A histidine sits on a strand of the target, a DUF600 domain-containing protein from Pseudomonas, just past a run of acidic loop residues. A 69-residue minibinder meets it there, pairing a strand of its own with the target's and bringing a helix alongside. All structures and binding effects described here are computed, not measured.

Target sequence: MTEDKIYQRLGQLLVDEAPESAMRVIVDVELSPEDDHCQLLFDYVDGKGERDWFSPSSGEVDRIVMNSLVALRKLHRAQNLTAGLPAWNACEIAMDIVGGKLEIDFRYDETLYLQTD

Starting binder sequence: NKYELKFTWEEFVEIFANGSKEEKLAVIEDLREYNFENGVSVLVPVYRPGKRPGFYNFRPLTPEERANQ

Backbone model:
């Protein structure tokens, strides 16, 4: 699956799940190095610019988001083999409901998933 | 000879919210093995006072992924 297809799937899913008043959807993600667990927090911004949380319609939405991000990070790891850098472990997904544009800001937070000695 | 969870649901929720690093690693390993052996995903709620609710989503590793750990 290409990176573009992953973005298209995420964008459509977030449009489908957005609360009626949402102008923008935000998903805050922390993804384990092992690809086996993640934390997902869903927010929206309404037409007045006020931000609040929402719950997706079912746990299947959470699973689709996580599986898409795991696939994306596998592609990014493959692209970075010669760079030797760790892949991102957190990101913020932002979906502009009106404009139909998805952006993801990736980061590496070294305080997440600390190694035992 | 199905893998059985070592921790109760209440223990998962409590440990993820308030547990030590060692306690969190233990519950993660329990869920990792359970999910792999049973082919299931699990959602554990994240309850924090004054914080947004969310979920930890645990997915089953594939045999290939498991072998590469």
């Amino acid at each position: 699956m290409t990176e573009d297809k992953i973005y298209q799937r995420l964008g459509q899913l977030l449009v489908d799940e957005a609360p009626e008043s949402a102008m923008r959807v935000i998903v805050d993600v922390e993804l384990s190095p092992e690809d086996d667990h993640c934390q997902l927090l869903f927010d929206y911004v309404d037409g007045k610019g006020e931000r609040d949380w929402f719950s997706p319609s079912s746990g299947e939405v959470d699973r689709i988001v996580m599986n898409s991000l795991v696939a994306l990070r596998k592609l990014h790891r493959a692209q970075n083999l010669t760079a030797g850098l760790p892949a991102w472990n957190a990101c913020e997904i932002a979906m502009d409901i009106v404009g139909g544009k998805l952006e993801i800001d990736f980061r590496y937070d070294e305080t997440l998933y600390l190694q035992t000695d | 000879n199905k893998y059985e969870l070592k921790f109760t649901w209440e223990e998962f929720v409590e440990i993820f919210a308030n547990g030590s690093k060692e306690e969190k690693l233990a519950v993660i390993e329990d869920l990792r093995e359970y999910n792999f052996e049973n082919g299931v995903s699990v959602l554990v709620p994240v309850y924090r006072p004054g914080k947004r609710p969310g979920f930890y989503n645990f997915r089953p590793l594939t045999p290939e992924e498991r072998a590469n750990q």

Each mutant is made from, and compared with, the best design so far, called the parent.

## Mutant 1: F58Q

In which direction does F58Q change binding to the target?

Prediction: Sharply downward. In the parent, F58 on the binder's second strand rests against that histidine, the target's H37. Glutamine trades a flat, nonpolar ring for a flexible amide, which probably covers H37 poorly, and the mutant cannot be placed reliably on the target. The parent stays.

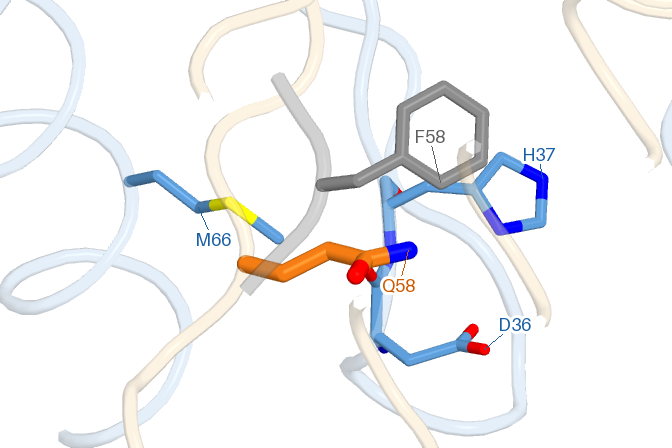
F58Q laid onto the parent's pose, with the old side chain gray, the new one orange, and target D36, H37 and M66 blue. Only one of the repeated predictions is pictured each time, with dashes for its possible hydrogen bonds; a bond that most other predictions lack is treated as absent in the text.

## Mutant 2: R52D

Does the binder lose grip with R52D?

Prediction: Yes, its grip loosens greatly. The binder's loop residue R52 forms a salt bridge with target D43 and leans on target W53, despite the like charge of target R51 nearby. The mutant has no dependable pose, plausibly because aspartate is too short for W53 and repels D43. Arginine is kept.

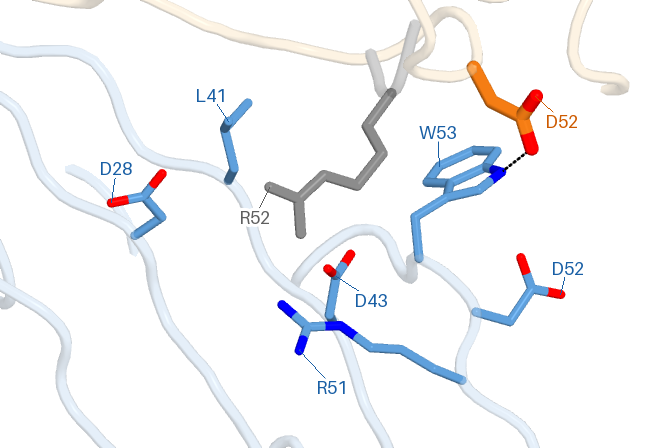
R52D with target L41, D43, R51 and W53.

## Mutant 3: I28L

Is I28L an improvement on the parent?

Prediction: No, a step backward. I28, on the binder's second helix, touches target H37, and so does leucine, while binder N57 adds a contact with target D62. The contacts do not explain the loss, though isoleucine's branching may fit the histidine better. The parent stands.

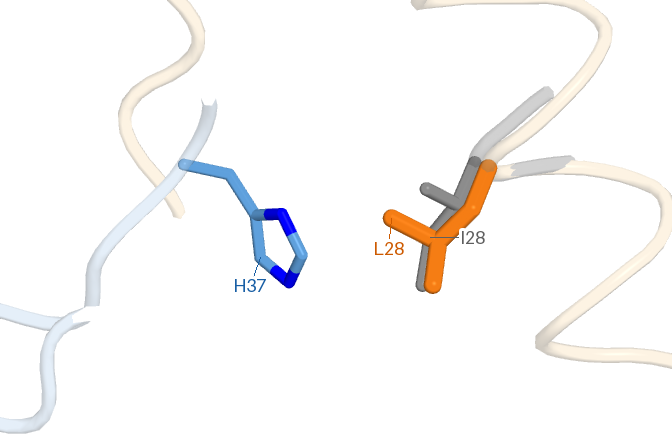
I28L beside target H37.

## Mutant 4: N57W

Which way does binding move with N57W?

Prediction: Steeply downward. N57, on the binder's second strand, pairs its backbone with target C38, hydrogen-bonds to the backbone of target D62 and touches target M66. No trustworthy pose emerges with tryptophan, which is probably too bulky to let the strands meet. The mutation is dropped.

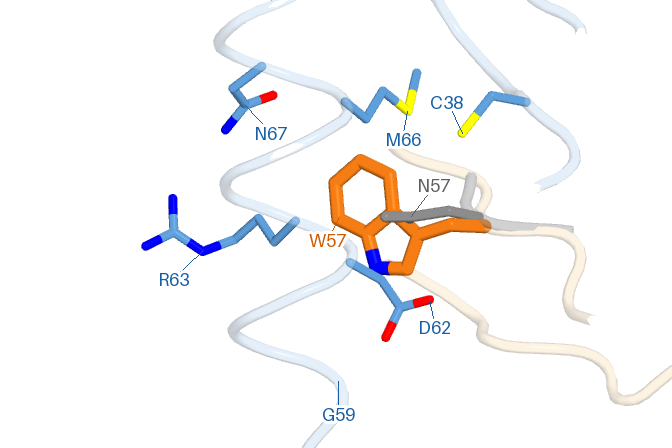
N57W among target C38, D62, R63 and M66.

## Mutant 5: N57A

Does N57A loosen the binder's hold?

Prediction: No, its hold tightens. Alanine keeps the backbone pairing with target C38 and the contact with target M66, giving up the hydrogen bond to target D62. Together with the tryptophan result, this suggests a cramped spot where a methyl group suits the nonpolar methionine better than an amide does. N57A is carried forward.

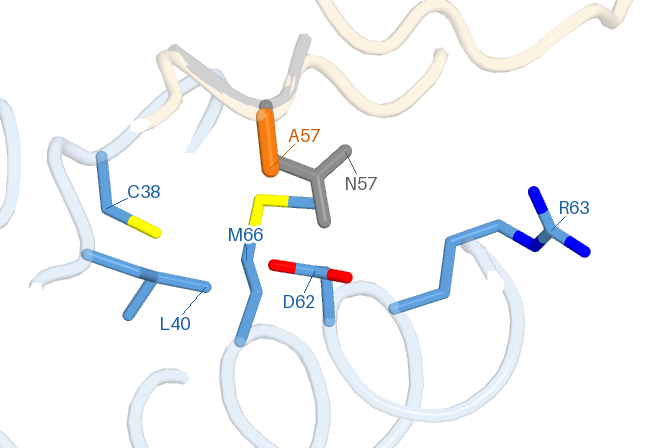
N57A with target C38, L40, D62 and M66.

## Mutant 6: L43P

Does L43P improve on the new parent?

Prediction: No, a long step backward. L43, on the binder's first strand, lies against target D62, whereas the proline mutant finds no convincing placement. Proline lacks a backbone NH and restricts the chain's angles, so it may distort the binder's own sheet. The parent is unchanged.

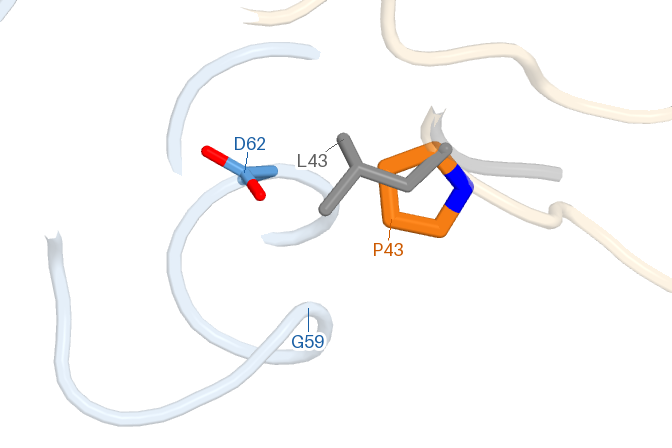
L43P near target G59 and D62.

## Mutant 7: L43V

In which direction does L43V shift binding?

Prediction: Strongly upward. Valine keeps the contact with target D62 and adds target G59, while binder F55 gains contacts with target F42, S55 and P56. Valine is shorter than leucine and, unlike proline, favors strands, so it may let the binder settle closer to the target's helix. The parent now carries N57A+L43V.

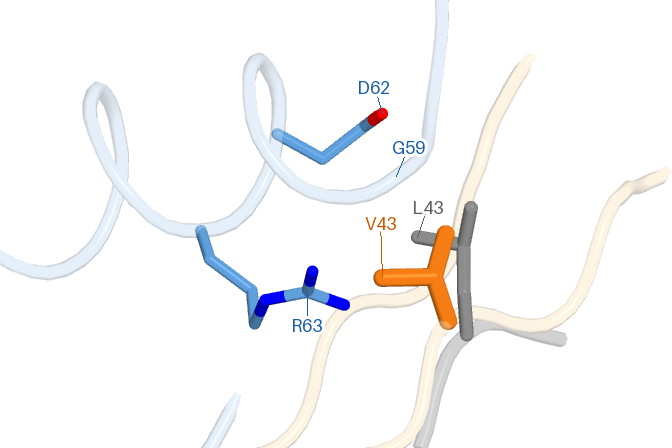
L43V with target G59, D62 and R63.

## Mutant 8: F55P

Would the binder lose grip with F55P?

Prediction: Yes, a great deal. F55, on the binder's second strand, pairs its backbone with target L40 and nestles among target F42, S55, P56 and D62. Proline retains backbone bonding to L40 but loses the other contacts. It also cannot donate a backbone hydrogen bond and probably strains the strand. Phenylalanine stays.

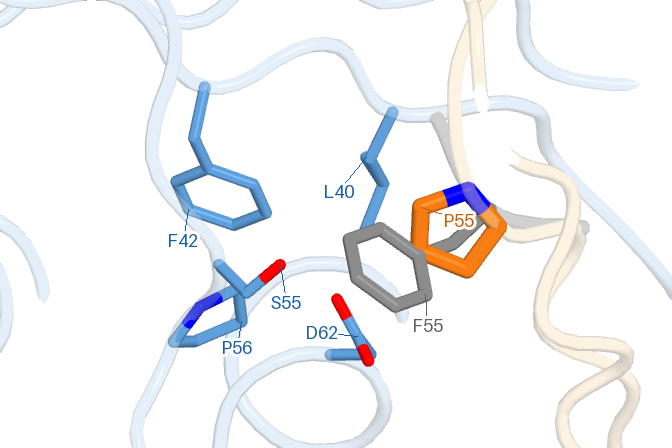
F55P among target L40, F42, S55, P56 and D62.

## Mutant 9: G54I

Is G54I a better design than the parent?

Prediction: Yes, an improvement. G54, on the binder's second strand, only grazes target L40 and L41. Isoleucine rests against target Q39 and L41, likely adding nonpolar contact while steadying the strand. Elsewhere, binder S41 and Y47 gain hydrogen bonds to target R63 and S55 respectively, and binder F55 settles against target L40, though binder R32 loses its packing with target E34. The parent becomes N57A+L43V+G54I.

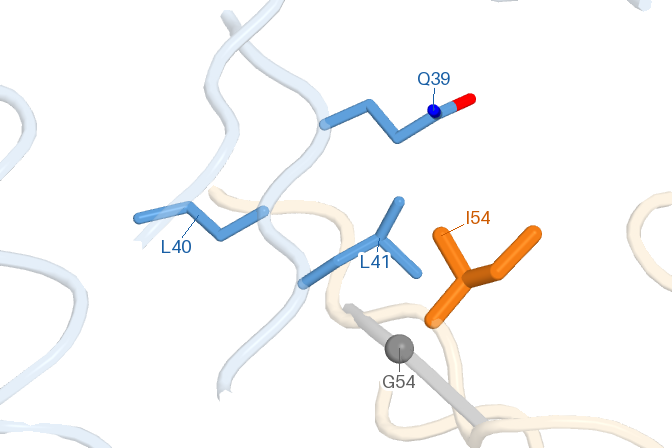
G54I beside target Q39, L40 and L41.

## Mutant 10: F55Y

Which way, if any, does F55Y move binding?

Prediction: No clear change. Tyrosine preserves the contacts of binder F55 and adds a hydrogen bond to target S55, but binder Y47 loses its own bond to that serine. The exchange may simply cancel out. The parent is retained.

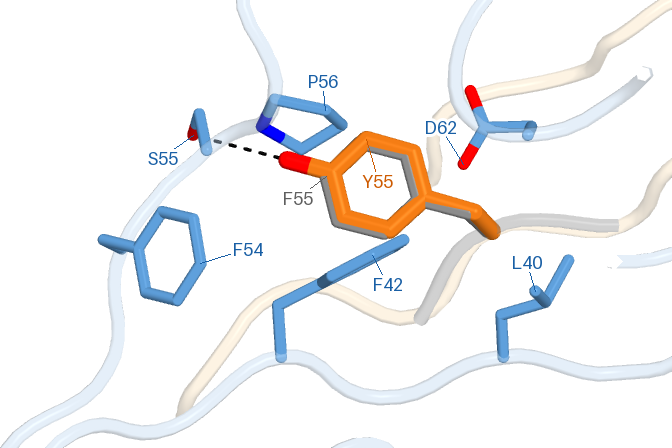
F55Y with target L40, F42, S55, P56 and D62.

## Mutant 11: R59M

Does R59M weaken the grip on the target?

Prediction: Yes, the grip loosens. R59, in the loop after the binder's second strand, hydrogen-bonds to target N67 and the backbone of target D35, and stretches across target D35, D36, M66 and V70. Methionine keeps the backbone pairing with D36 and touches D36, M66 and N67, but loses those side-chain hydrogen bonds and the reach to V70. Binder E65 also loses its salt bridge to target K74. New contacts elsewhere, including a salt bridge from binder R52 to target D28, apparently do not compensate. Arginine stays.

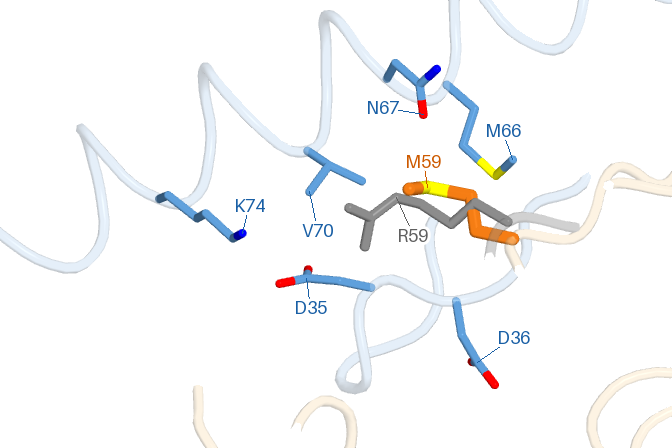
R59M among target D35, D36, M66, N67 and V70.

## Mutant 12: L25Q

Is L25Q an advance on the parent?

Prediction: No, roughly equal. L25, on the binder's second helix, only brushes target Y113 and L114, and glutamine makes no lasting contact. There seems to be little to lose here. The parent stands.

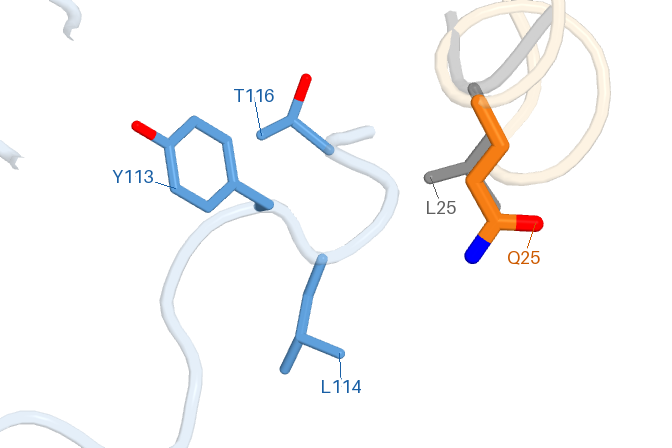
L25Q near target Y113, L114 and T116.

## Mutant 13: F58H

In which direction does F58H take binding?

Prediction: Downward. The new histidine still lies against target H37. Binder R32 regains packing with target E34, but binder S41 loses its backbone hydrogen bond to target R63, and binder E65 nears the like charge of target D35. A smaller, more polar ring may be a partial substitute for phenylalanine, which would fit the larger loss with ringless glutamine. F58 is kept.

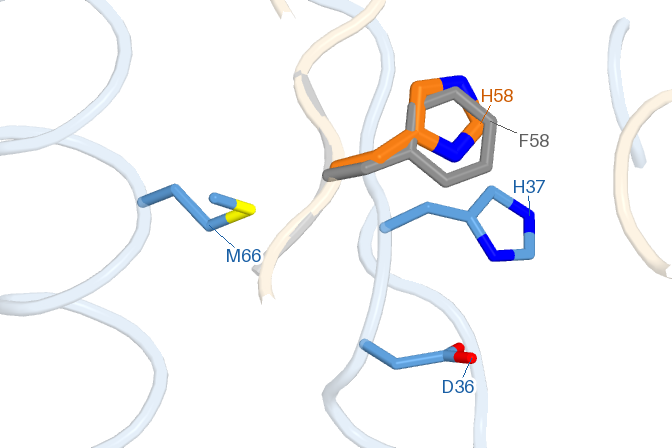
F58H with target D36, H37 and M66.

## Mutant 14: K24R

Would K24R cost the binder any grip?

Prediction: No, its grip stays about the same. Neither lysine nor arginine holds a contact with the target from this spot on the binder's second helix, and the charge is unchanged. The mutation is not carried forward.

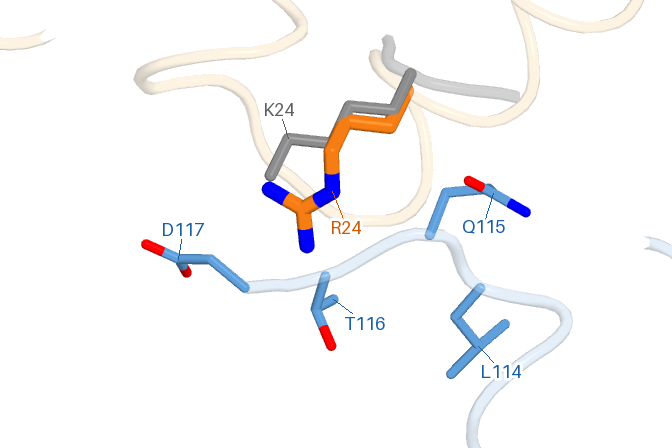
K24R with target L114, Q115, T116 and D117.

## Mutant 15: L25V

Does L25V do better than the parent?

Prediction: No, about level. Valine gives up leucine's faint contact with target Y113 and L114, while binder R32 closes on target E34. As with glutamine, the result suggests that this helix position lies at the fringe of the interface. Leucine remains.

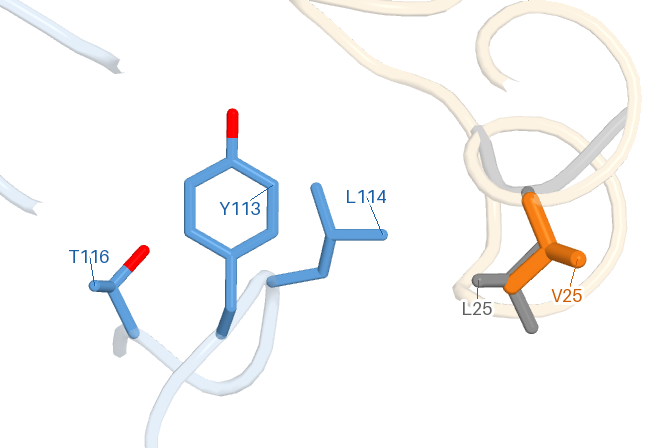
L25V near target Y113, L114 and T116.

## Mutant 16: I28Q

Which way does binding go with I28Q?

Prediction: Downward. Glutamine still reaches target H37, but binder S41, R52 and F55 lose contacts with target R63, W53 and L40 respectively. Gains elsewhere include a salt bridge from binder R52 to target D28. A flexible, polar side chain may seat the helix less well, with effects across the interface. The parent is unchanged.

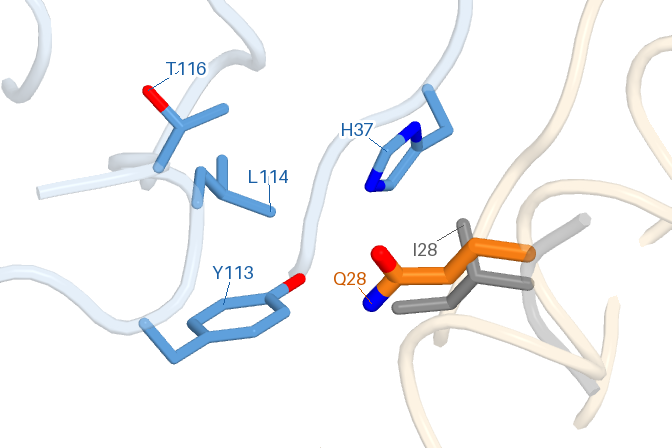
I28Q with target H37, Y113, L114 and T116.

## Mutant 17: I28A

Does the binder's hold slacken with I28A?

Prediction: Yes, it slackens. Alanine merely skims target D36, H37 and L114, and is probably too small to replace isoleucine against the histidine. Added contact between binder R32 and target E34 does not appear to make up the difference. Isoleucine stays.

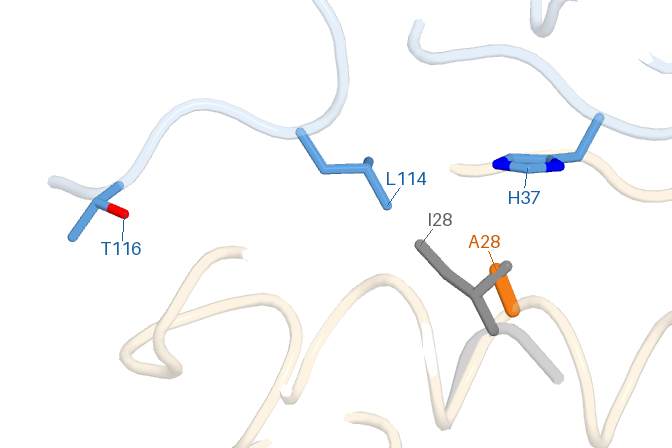
I28A with target H37, L114 and T116.

## Mutant 18: F55K

Is F55K an improvement on the parent?

Prediction: No, roughly equal. Lysine keeps the backbone pairing with target L40 and lies along target L40 and D62, but loses the ring's contacts with target F42, S55 and P56. Its new salt bridge to D62 may offset that, perhaps helped by one from binder R52 to target D28. The parent keeps phenylalanine.

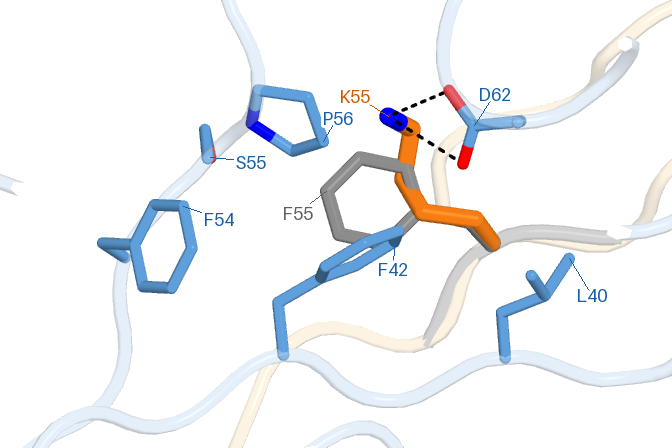
F55K among target L40, F42, S55, P56 and D62.

## Mutant 19: L25M

In which direction, if any, does L25M change binding?

Prediction: No appreciable change. Methionine is nonpolar and flexible, yet it makes no persistent contact where binder L25 grazes target Y113 and L114. Like glutamine and valine, it suggests that this side chain contributes little. The parent stays.

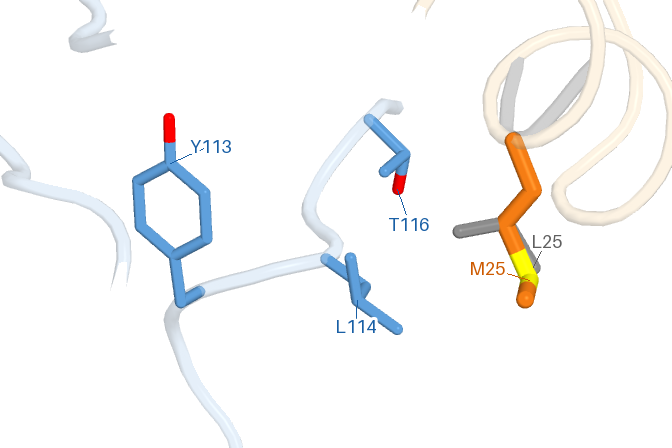
L25M near target Y113, L114 and T116.

## The resulting design

The best design overall is N57A+L43V+G54I. It is predicted to bind far better than the start, and its interface is modelled with confidence.

Final binder sequence: NKYELKFTWEEFVEIFANGSKEEKLAVIEDLREYNFENGVSVVVPVYRPGKRPIFYAFRPLTPEERANQ

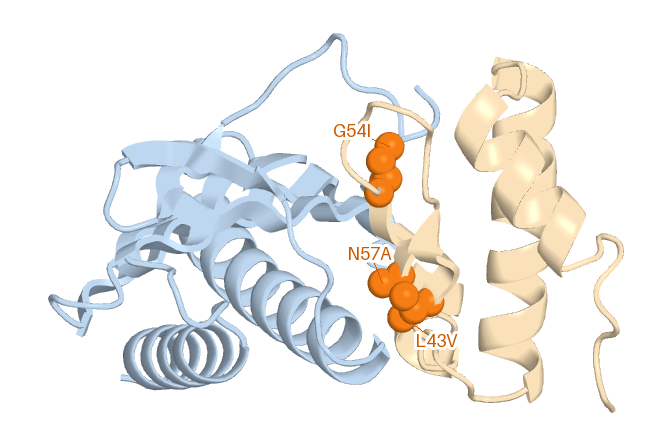
The whole final complex, with the target pale blue, the binder pale orange and the side chains of N57A+L43V+G54I as orange spheres.

## What this target wants

The predictions favor a binder whose backbone pairs with target L40, C38 and D36 through positions 55, 57 and 59. Along that stretch of the binder, they prefer isoleucine to glycine at 54, against target Q39 and L41, and a small side chain such as alanine at 57, beside target M66. Binder position 55 accepts phenylalanine, tyrosine or a lysine that can reach target D62. On the binder's first strand, compact valine at 43 suits target G59 and D62.

Around target H37, the predictions favor the binder's nonpolar I28 and F58 over every replacement tried, even leucine and histidine. They also favor arginine at binder position 52, facing target D43 and W53, and at 59, bonding to target D35 and N67. Binder positions 24 and 25 tolerate the mutations tried.

The changes predicted to cost most, and so the ones to avoid in the binder, are proline at strand positions 43 and 55, a bulky ring at 57, an acidic side chain at 52 and loss of the aromatic ring at 58.